The target is a phage family protein from Oscillospiraceae, and the sequence used here may be just one domain of it. Its binding site combines a helical surface with neighboring loops and a short stretch of strand. The binder is a nanobody, numbered sequentially along its chain rather than by an antibody scheme.

Target sequence: MGLERRIYRFVDSGSDPIGIFISRLEPKMQQKIRTQIKVLTAPQCSFQPPLVKAFRLDRYKGFYELRIRLRQMVRIIFYINTEGDIVLLHGFVKRHERATEQALETARARKLALASGTAGITKLDFISGGDFDAKTL

Starting nanobody: QVQLVESGGGLVQPGGSLRLSCAASGSRISILLAGWYRQAPGEQRESVASMVFGDETAYADSVKGRFTISRDNAKNTVALQMNSLKPEDTAVYYCHAFIERRGSIRDYWGQGTQVTVSS

Here is the predicted structure of the unmutated complex.
């Protein structure tokens, strides 16, 4: 049995775009997102359908999409860092195929900002009830 | 003390049907992601069907349209309805699930149930 993967989220200059995005969704969607993110922490979880999509194009190789469906199609783009931990980059509601490419461009820019040191990450902690803490600035 | 127990395997003629069931035991558990895998003698274990509970499913190409994974009305049970069975479906079928209990998530495997499709 391996250790659970750690999960981080992108933050920039005190902004928490993942936390803000999730906080604006309906409570049932927030709970479903929390539950599916917890599954990603299990070391035996493969990043494959139906939970996750991996992107094939070279420009987006190494990016993954967590897929959550309720009344809306919510997507969260992430990558795996060199330590094997999950880094959440961008969340969006998918309304058409162009939304995914736009989201991937945002996620790619955020990953580059992490690599250059102009942005950071913060740990995504799960407390009883599954809080998405937008207060981390 | 979470256990997965498969049932419903057996011998069936080509074209027949079987329904496999996988029951998760344990108090206050939630199945989050579950699937069925199979392994024939001399082969690697392969994914057959998987489901995010209350959400989407995925199937191996070789079983699409013939197999259906579902959440049984029975509590904490995952089923695989297998129709139009072929000899190449002969294998030991395993249930695999990610289960939350007391705030922790772990994966579990069942012991397997034999499915034999033969004339």
């Amino acid at each position: 049995m391996g250790l659970e993967r750690r999960i981080y989220r992108f933050v920039d200059s005190g902004s928490d775009p993942i936390g803000i995005f999730i906080s604006r969704l309906e409570p049932k969607m927030q709970q479903k997102i929390r539950t599916q993110i917890k599954v990603l922490t299990a070391p035996q979880c493969s990043f494959q359908p139906p939970l996750v999509k991996a992107f094939r194009l070279d420009r987006y190789k190494g990016f993954y999409e967590l897929r959550i469906r309720l009344r809306q199609m919510v997507r969260i783009i992430f990558y795996i860092n060199t330590e094997g931990d999950i880094v959440l980059l961008h969340g969006f509601v998918k309304r058409h195929e162009r939304a995914t490419e736009q989201a991937l461009e945002t996620a790619r820019a955020r990953k580059l900002a992490l690599a250059s040191g102009t942005a950071g990450i913060t740990k995504l902690d799960f407390i009883s009830g599954g809080d998405f803490d937008a207060k981390t600035l | 003390q979470v256990q997965l127990v498969e049932s419903g395997g057996g011998l069936v003629q080509p074209g027949g049907s079987l329904r496999l069931s996988c029951a998760a035991s344990g108090s206050r558990i939630s199945i989050l992601l579950a699937g069925w895998y199979r392994q024939a003698p001399g082969e690697q274990r392969e994914s057959v069907a998987s489901m995010v509970f209350g959400d989407e499913t995925a199937y191996a190409d070789s079983v699409k349209g013939r197999f259906t994974i579902s959440r049984d009305n029975a509590k904490n049970t995952v089923a695989l309805q297998m129709n139009s069975l072929k000899p190449e479906d002969t294998a030991v079928y395993y249930c695999h699930a990610f289960i939350e209990r007391r705030g922790s998530i772990r994966d579990y495997w069942g012991q397997g149930t034999q499915v034999t499709v033969s004339s």

At the outset, the nanobody's CDR1 rested on target T35 and V39. CDR2 reached from target K32 and Q36 across to P49, P50, L51 and R69, while CDR3 covered K38, V39, A42, Q44 and C45. Each round mutated the current lead, the best design up to that point, and was compared with it. Every structure, gain, loss and tie described here is a computational estimate, not a measurement.

The first round made I105V in CDR3, and the calculation favored it. Isoleucine had packed against target K38, and valine, one carbon smaller, did the same, so the contacts do not explain the gain. The variant became the current lead.

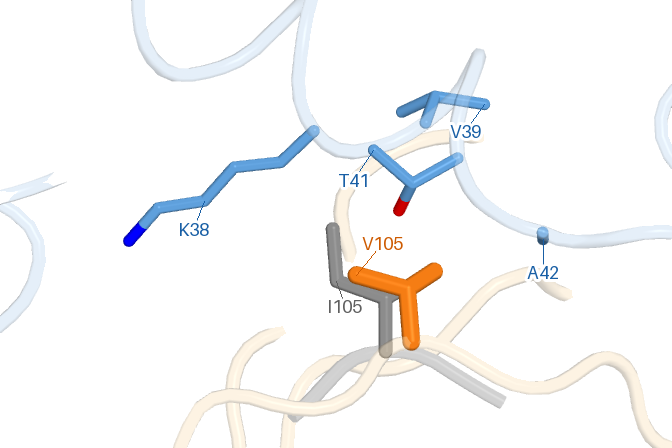
Binder mutation I105V beside target K38, V39, T41 and A42, with the old side chain in gray, the new one in orange and target residues in blue. The close-ups each come from a single predicted structure, whose polar contacts are dashed; the text follows the consensus of the predictions, so the two can differ.

Next came G54D and D55G in CDR2, which together were computed to be favorable. In the current lead, both positions only grazed target K32. Moving the aspartate back one place gave D54 a backbone hydrogen bond with that lysine, while G55 stayed peripheral. The swap may have suited the loop's shape while keeping a negative charge near K32. Both mutations were carried forward.

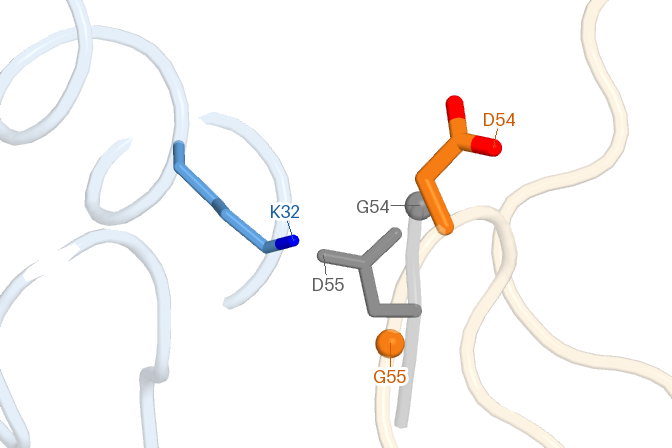
Binder mutations G54D and D55G near target K32.

Round three paired F53L in CDR2 with D107N in CDR3, and the predicted effect was strongly negative. L53 made a backbone hydrogen bond with target K32, which the phenylalanine had only brushed. However, the uncharged N107 gave up most of the aspartate's packing on target Q44, and binder V52 lost Q36. Either mutation could have been responsible, and neither was kept.

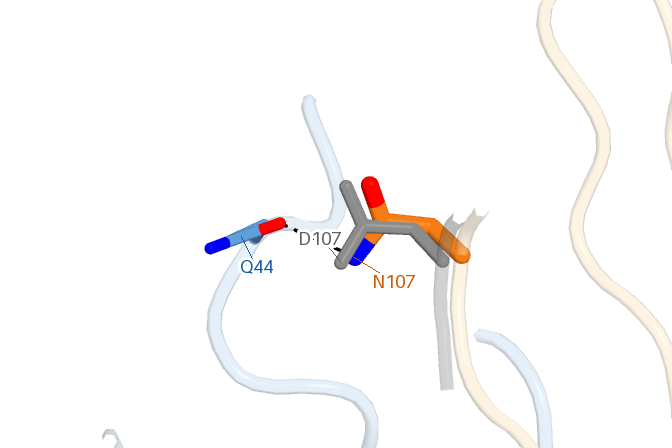
Binder mutation D107N next to target Q44.

L33F in CDR1 and A58W in CDR2 then left the prediction essentially unchanged. Leucine had packed on target V39, and the larger phenylalanine also reached Q48, P49, P50 and L51. Tryptophan covered P49 and P50, as alanine had. Binder S50 and E56 picked up contacts with these prolines, while V52 lost P50. A wider footprint brought no net benefit, so the current lead stayed.

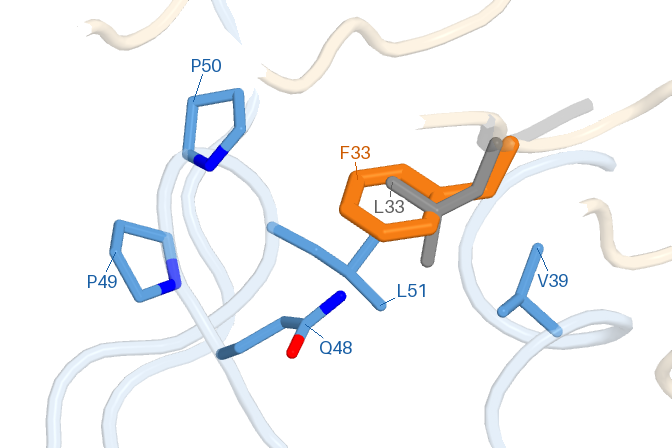
Binder mutation L33F among target V39, Q48, P49, P50 and L51.

The fifth round, E56D in CDR2 with F98L in CDR3, was heavily disfavored by the calculation. Beforehand, E56 had formed a salt bridge with target R67 and leaned on R69, and the F98 ring had lain across V39, A42, Q44 and C45. The variant could not be placed on the target with confidence, so there were no new contacts to interpret. It was dropped.

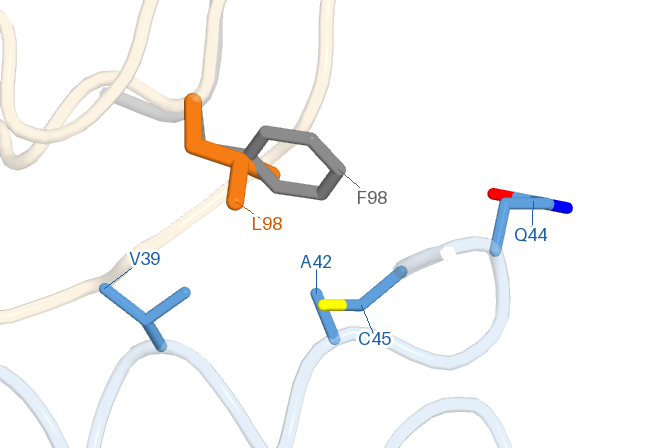
Binder mutation F98L with target V39, A42, Q44 and C45.

For M51F in CDR2 and S104R in CDR3, the predicted effect was negative. Position 51 hardly met target P50 with either side chain. Arginine turned the serine's faint contact with target E4 into a salt bridge, yet the pair was set aside. The contacts leave the loss unexplained, though in general an exposed salt bridge can add little because water already solvates both charges well.

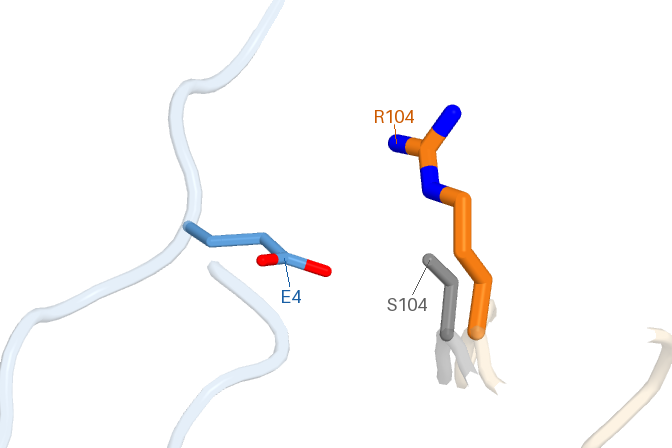
Binder mutation S104R facing target E4.

Round seven combined E56D with its CDR2 neighbor T57I and was computed to be favorable. The shorter acid traded its salt bridge with target R67 for one with R69, the arginine it already packed against. Isoleucine, like threonine, only skimmed target P50, but binder S50 now settled onto that proline. Focusing the charge on R69 may have helped, although T57I could also have contributed. Both entered the current lead, and the result cast suspicion on F98L for the loss in round five.

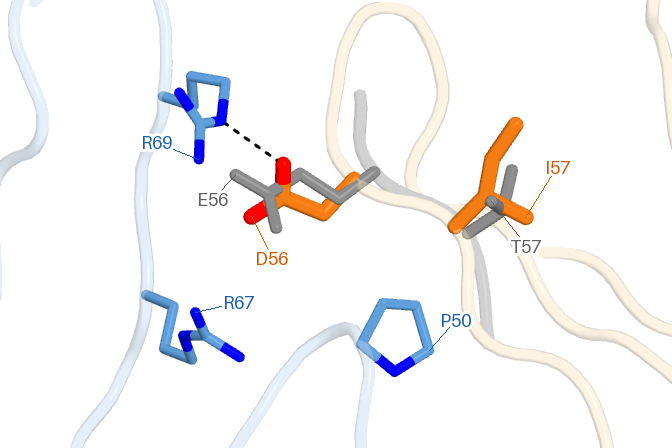
Binder mutations E56D and T57I with target P50, R67 and R69.

With L33I in CDR1 and D56A in CDR2, the predicted effect was sharply negative. Isoleucine kept the leucine's contact with target V39 but exchanged P50 for L51. Alanine, short and uncharged, lost both the packing and the salt bridge with R69 and was left just brushing P50. Removing the acid is the likelier cause, though the branched shape of I33 may also have mattered. Neither was retained.

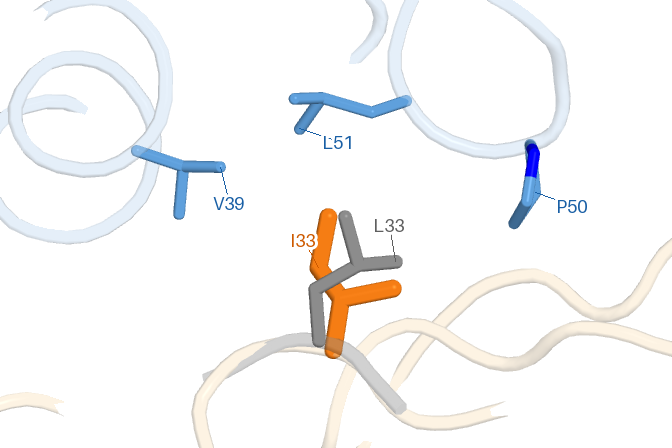
Binder mutation L33I beside target V39, P50 and L51.

The calculation disfavored the ninth round, V52L in CDR2 plus R106T in CDR3. Leucine held on to target P50 and L51 but lost the valine's contact with Q36, and threonine no longer reached target M1 as arginine had. CDR2 also rearranged its contacts: F53 packed on target K32 and T35, D54 swapped its backbone hydrogen bond with K32 for a salt bridge, and D56 lost its salt bridge with R69. The current lead was kept.

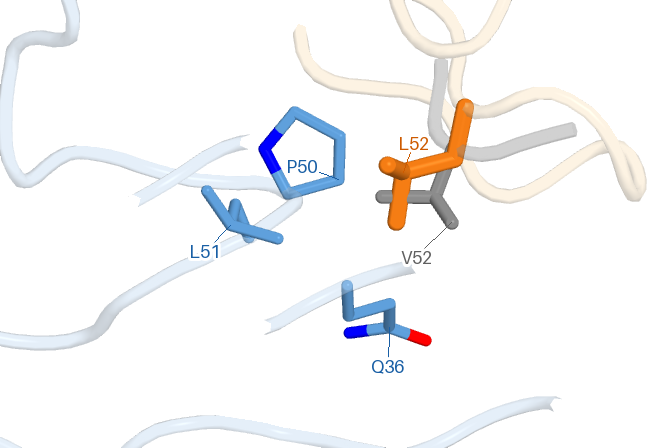
Binder mutation V52L against target Q36, P50 and L51.

F98L and E100Y, both in CDR3, were computed to be very unfavorable. They removed the ring lying on target V39, A42, Q44 and C45 along with the acid paired with K38, and no reliable binding arrangement emerged. Both variants carrying F98L had now behaved this way, which pointed toward the leucine, although neither tested it alone. This pair was discarded too.

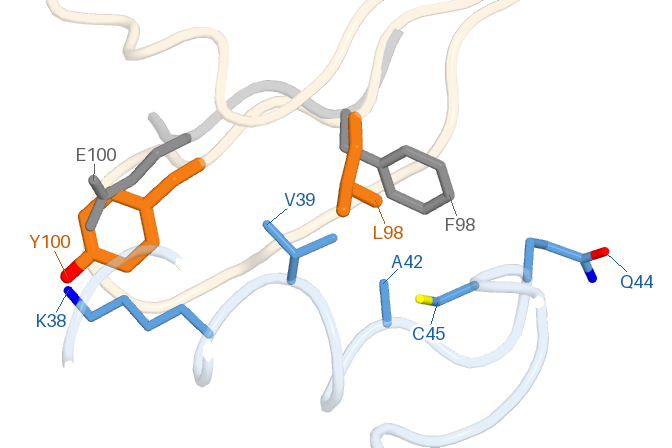
Binder mutations F98L and E100Y, laid onto the earlier design's pose, with target K38, V39, A42, Q44 and C45.

Round eleven tested F98I by itself, and its predicted effect was negative. Isoleucine still packed on target V39, A42 and C45 but fell short of Q44. Elsewhere, binder L33 and S50 came off P50 and D54 lost its hydrogen bond with K32, despite new contacts with target L51, Q48 and T35. A broad, flat ring seems to fit this patch better than a branched aliphatic chain, and F98 stayed.

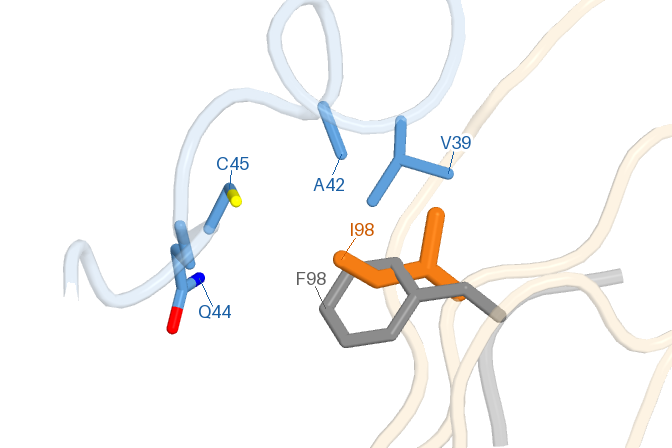
Binder mutation F98I over target V39, A42, Q44 and C45.

R106T on its own was computed to be neutral and was not adopted. The arginine's packing on target M1 disappeared at no evident cost, suggesting that this contact was dispensable. That made V52L the probable source of the loss in round nine.

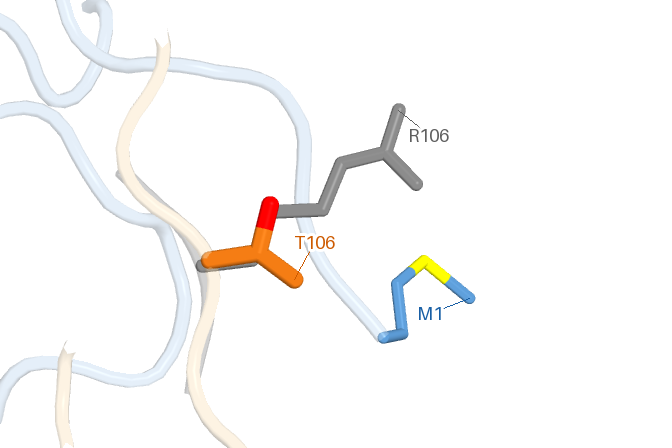
Binder mutation R106T near target M1.

The thirteenth round joined I57Y in CDR2 to F98V in CDR3, a combination the calculation disfavored. Tyrosine stayed at the fringe of target P50, like isoleucine. Valine covered only V39 and A42, leaving Q44 and C45, and binder L33 and S50 again lost P50. Added contacts with target Q48, K38 and E4 did not compensate. The pattern resembled F98I, though a role for I57Y could not be excluded, and the current lead stood.

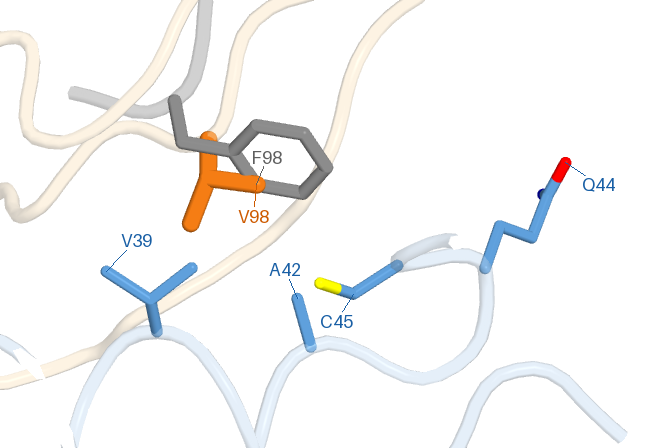
Binder mutation F98V over target V39, A42, Q44 and C45.

V52I and G55W, both in CDR2, had a strongly negative predicted effect. Isoleucine kept target Q36 and L51 but lost P50. Where glycine had scarcely touched K32, tryptophan packed on both K28 and K32. The nanobody shifted on the target, gaining some packing through F53 and E100 but losing the D54 hydrogen bond and the L33 and S50 contacts with P50. Extra bulk at one or both positions may have levered it out of place, and neither mutation was kept.

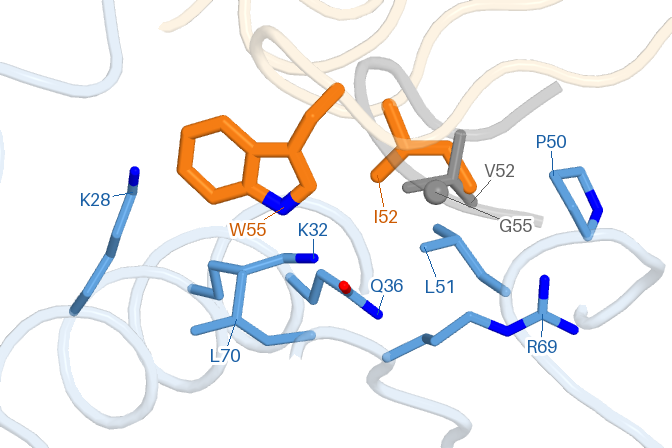
Binder mutations V52I and G55W with target K28, K32, Q36, P50, L51, R69 and L70.

A58W, tried alone, was neither favored nor disfavored by the calculation. Aromatic rings often stack well on proline, but tryptophan simply met the same target P49 and P50 as alanine. The position appeared to have room for bulk without rewarding it, so A58 remained.

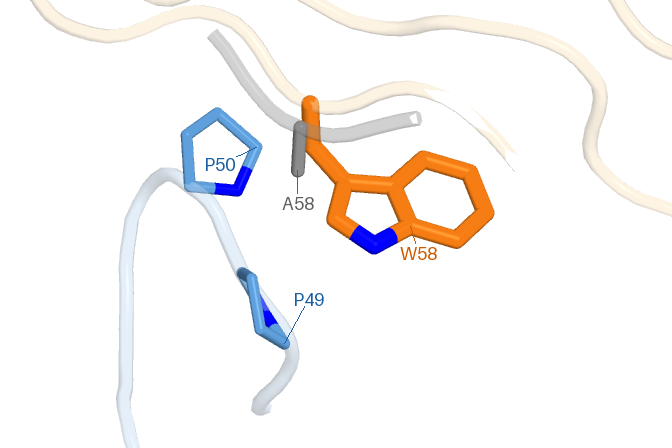
Binder mutation A58W beside target P49 and P50.

Round sixteen made R106K in CDR3, with no appreciable predicted effect. Lysine preserved the positive charge but, unlike arginine, made no lasting contact with target M1. As with threonine, this seemed not to matter, and the current lead was unchanged.

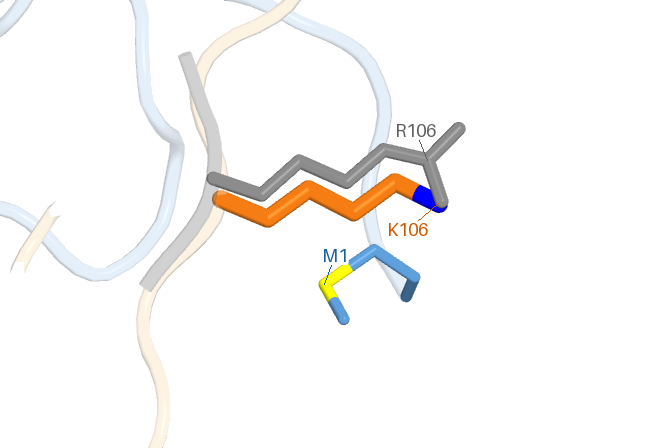
Binder mutation R106K near target M1.

The best design overall was therefore the one from round seven, carrying G54D, D55G, E56D, T57I and I105V. The calculation strongly favored it over the starting nanobody and modelled its interface with confidence.

Final nanobody: QVQLVESGGGLVQPGGSLRLSCAASGSRISILLAGWYRQAPGEQRESVASMVFDGDIAYADSVKGRFTISRDNAKNTVALQMNSLKPEDTAVYYCHAFIERRGSVRDYWGQGTQVTVSS

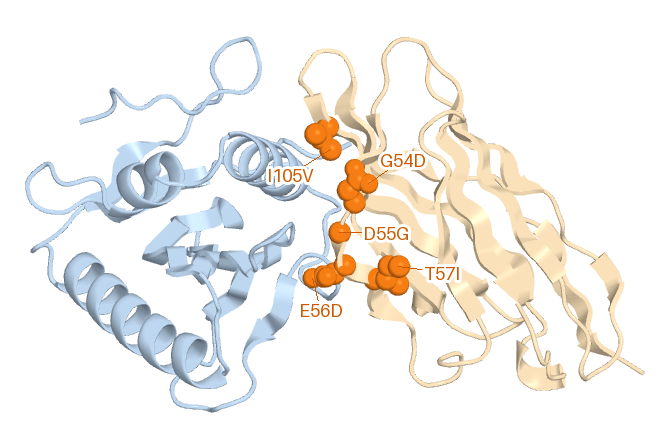
The whole final complex, with the target in pale blue, the binder in pale orange and side chains that differ from the start as orange spheres.

For this target, the predictions favor a largely nonpolar center bordered by acids. The clearest preference is for phenylalanine at binder position 98, spanning target V39, A42, Q44 and C45, since every variant with leucine, isoleucine or valine there fared worse. Beside it, binder L32 and L33 cover V39, and a compact valine at 52 fits against Q36, P50 and L51. Around the border, the favored design places D54, followed by a glycine, near target K32, with D56 on R69, E100 on K38 and D107 on Q44. Valine is preferred to isoleucine at 105, whereas positions 58 and 106 tolerated the substitutions tried.

The predictions argue against replacing the F98 ring with an aliphatic chain and, less firmly because those mutations came in pairs, against enlarging positions 52 and 55 or neutralizing the acids at 56, 100 and 107. They also give no reason to chase extra contacts with target M1 or E4 at the edge of the site.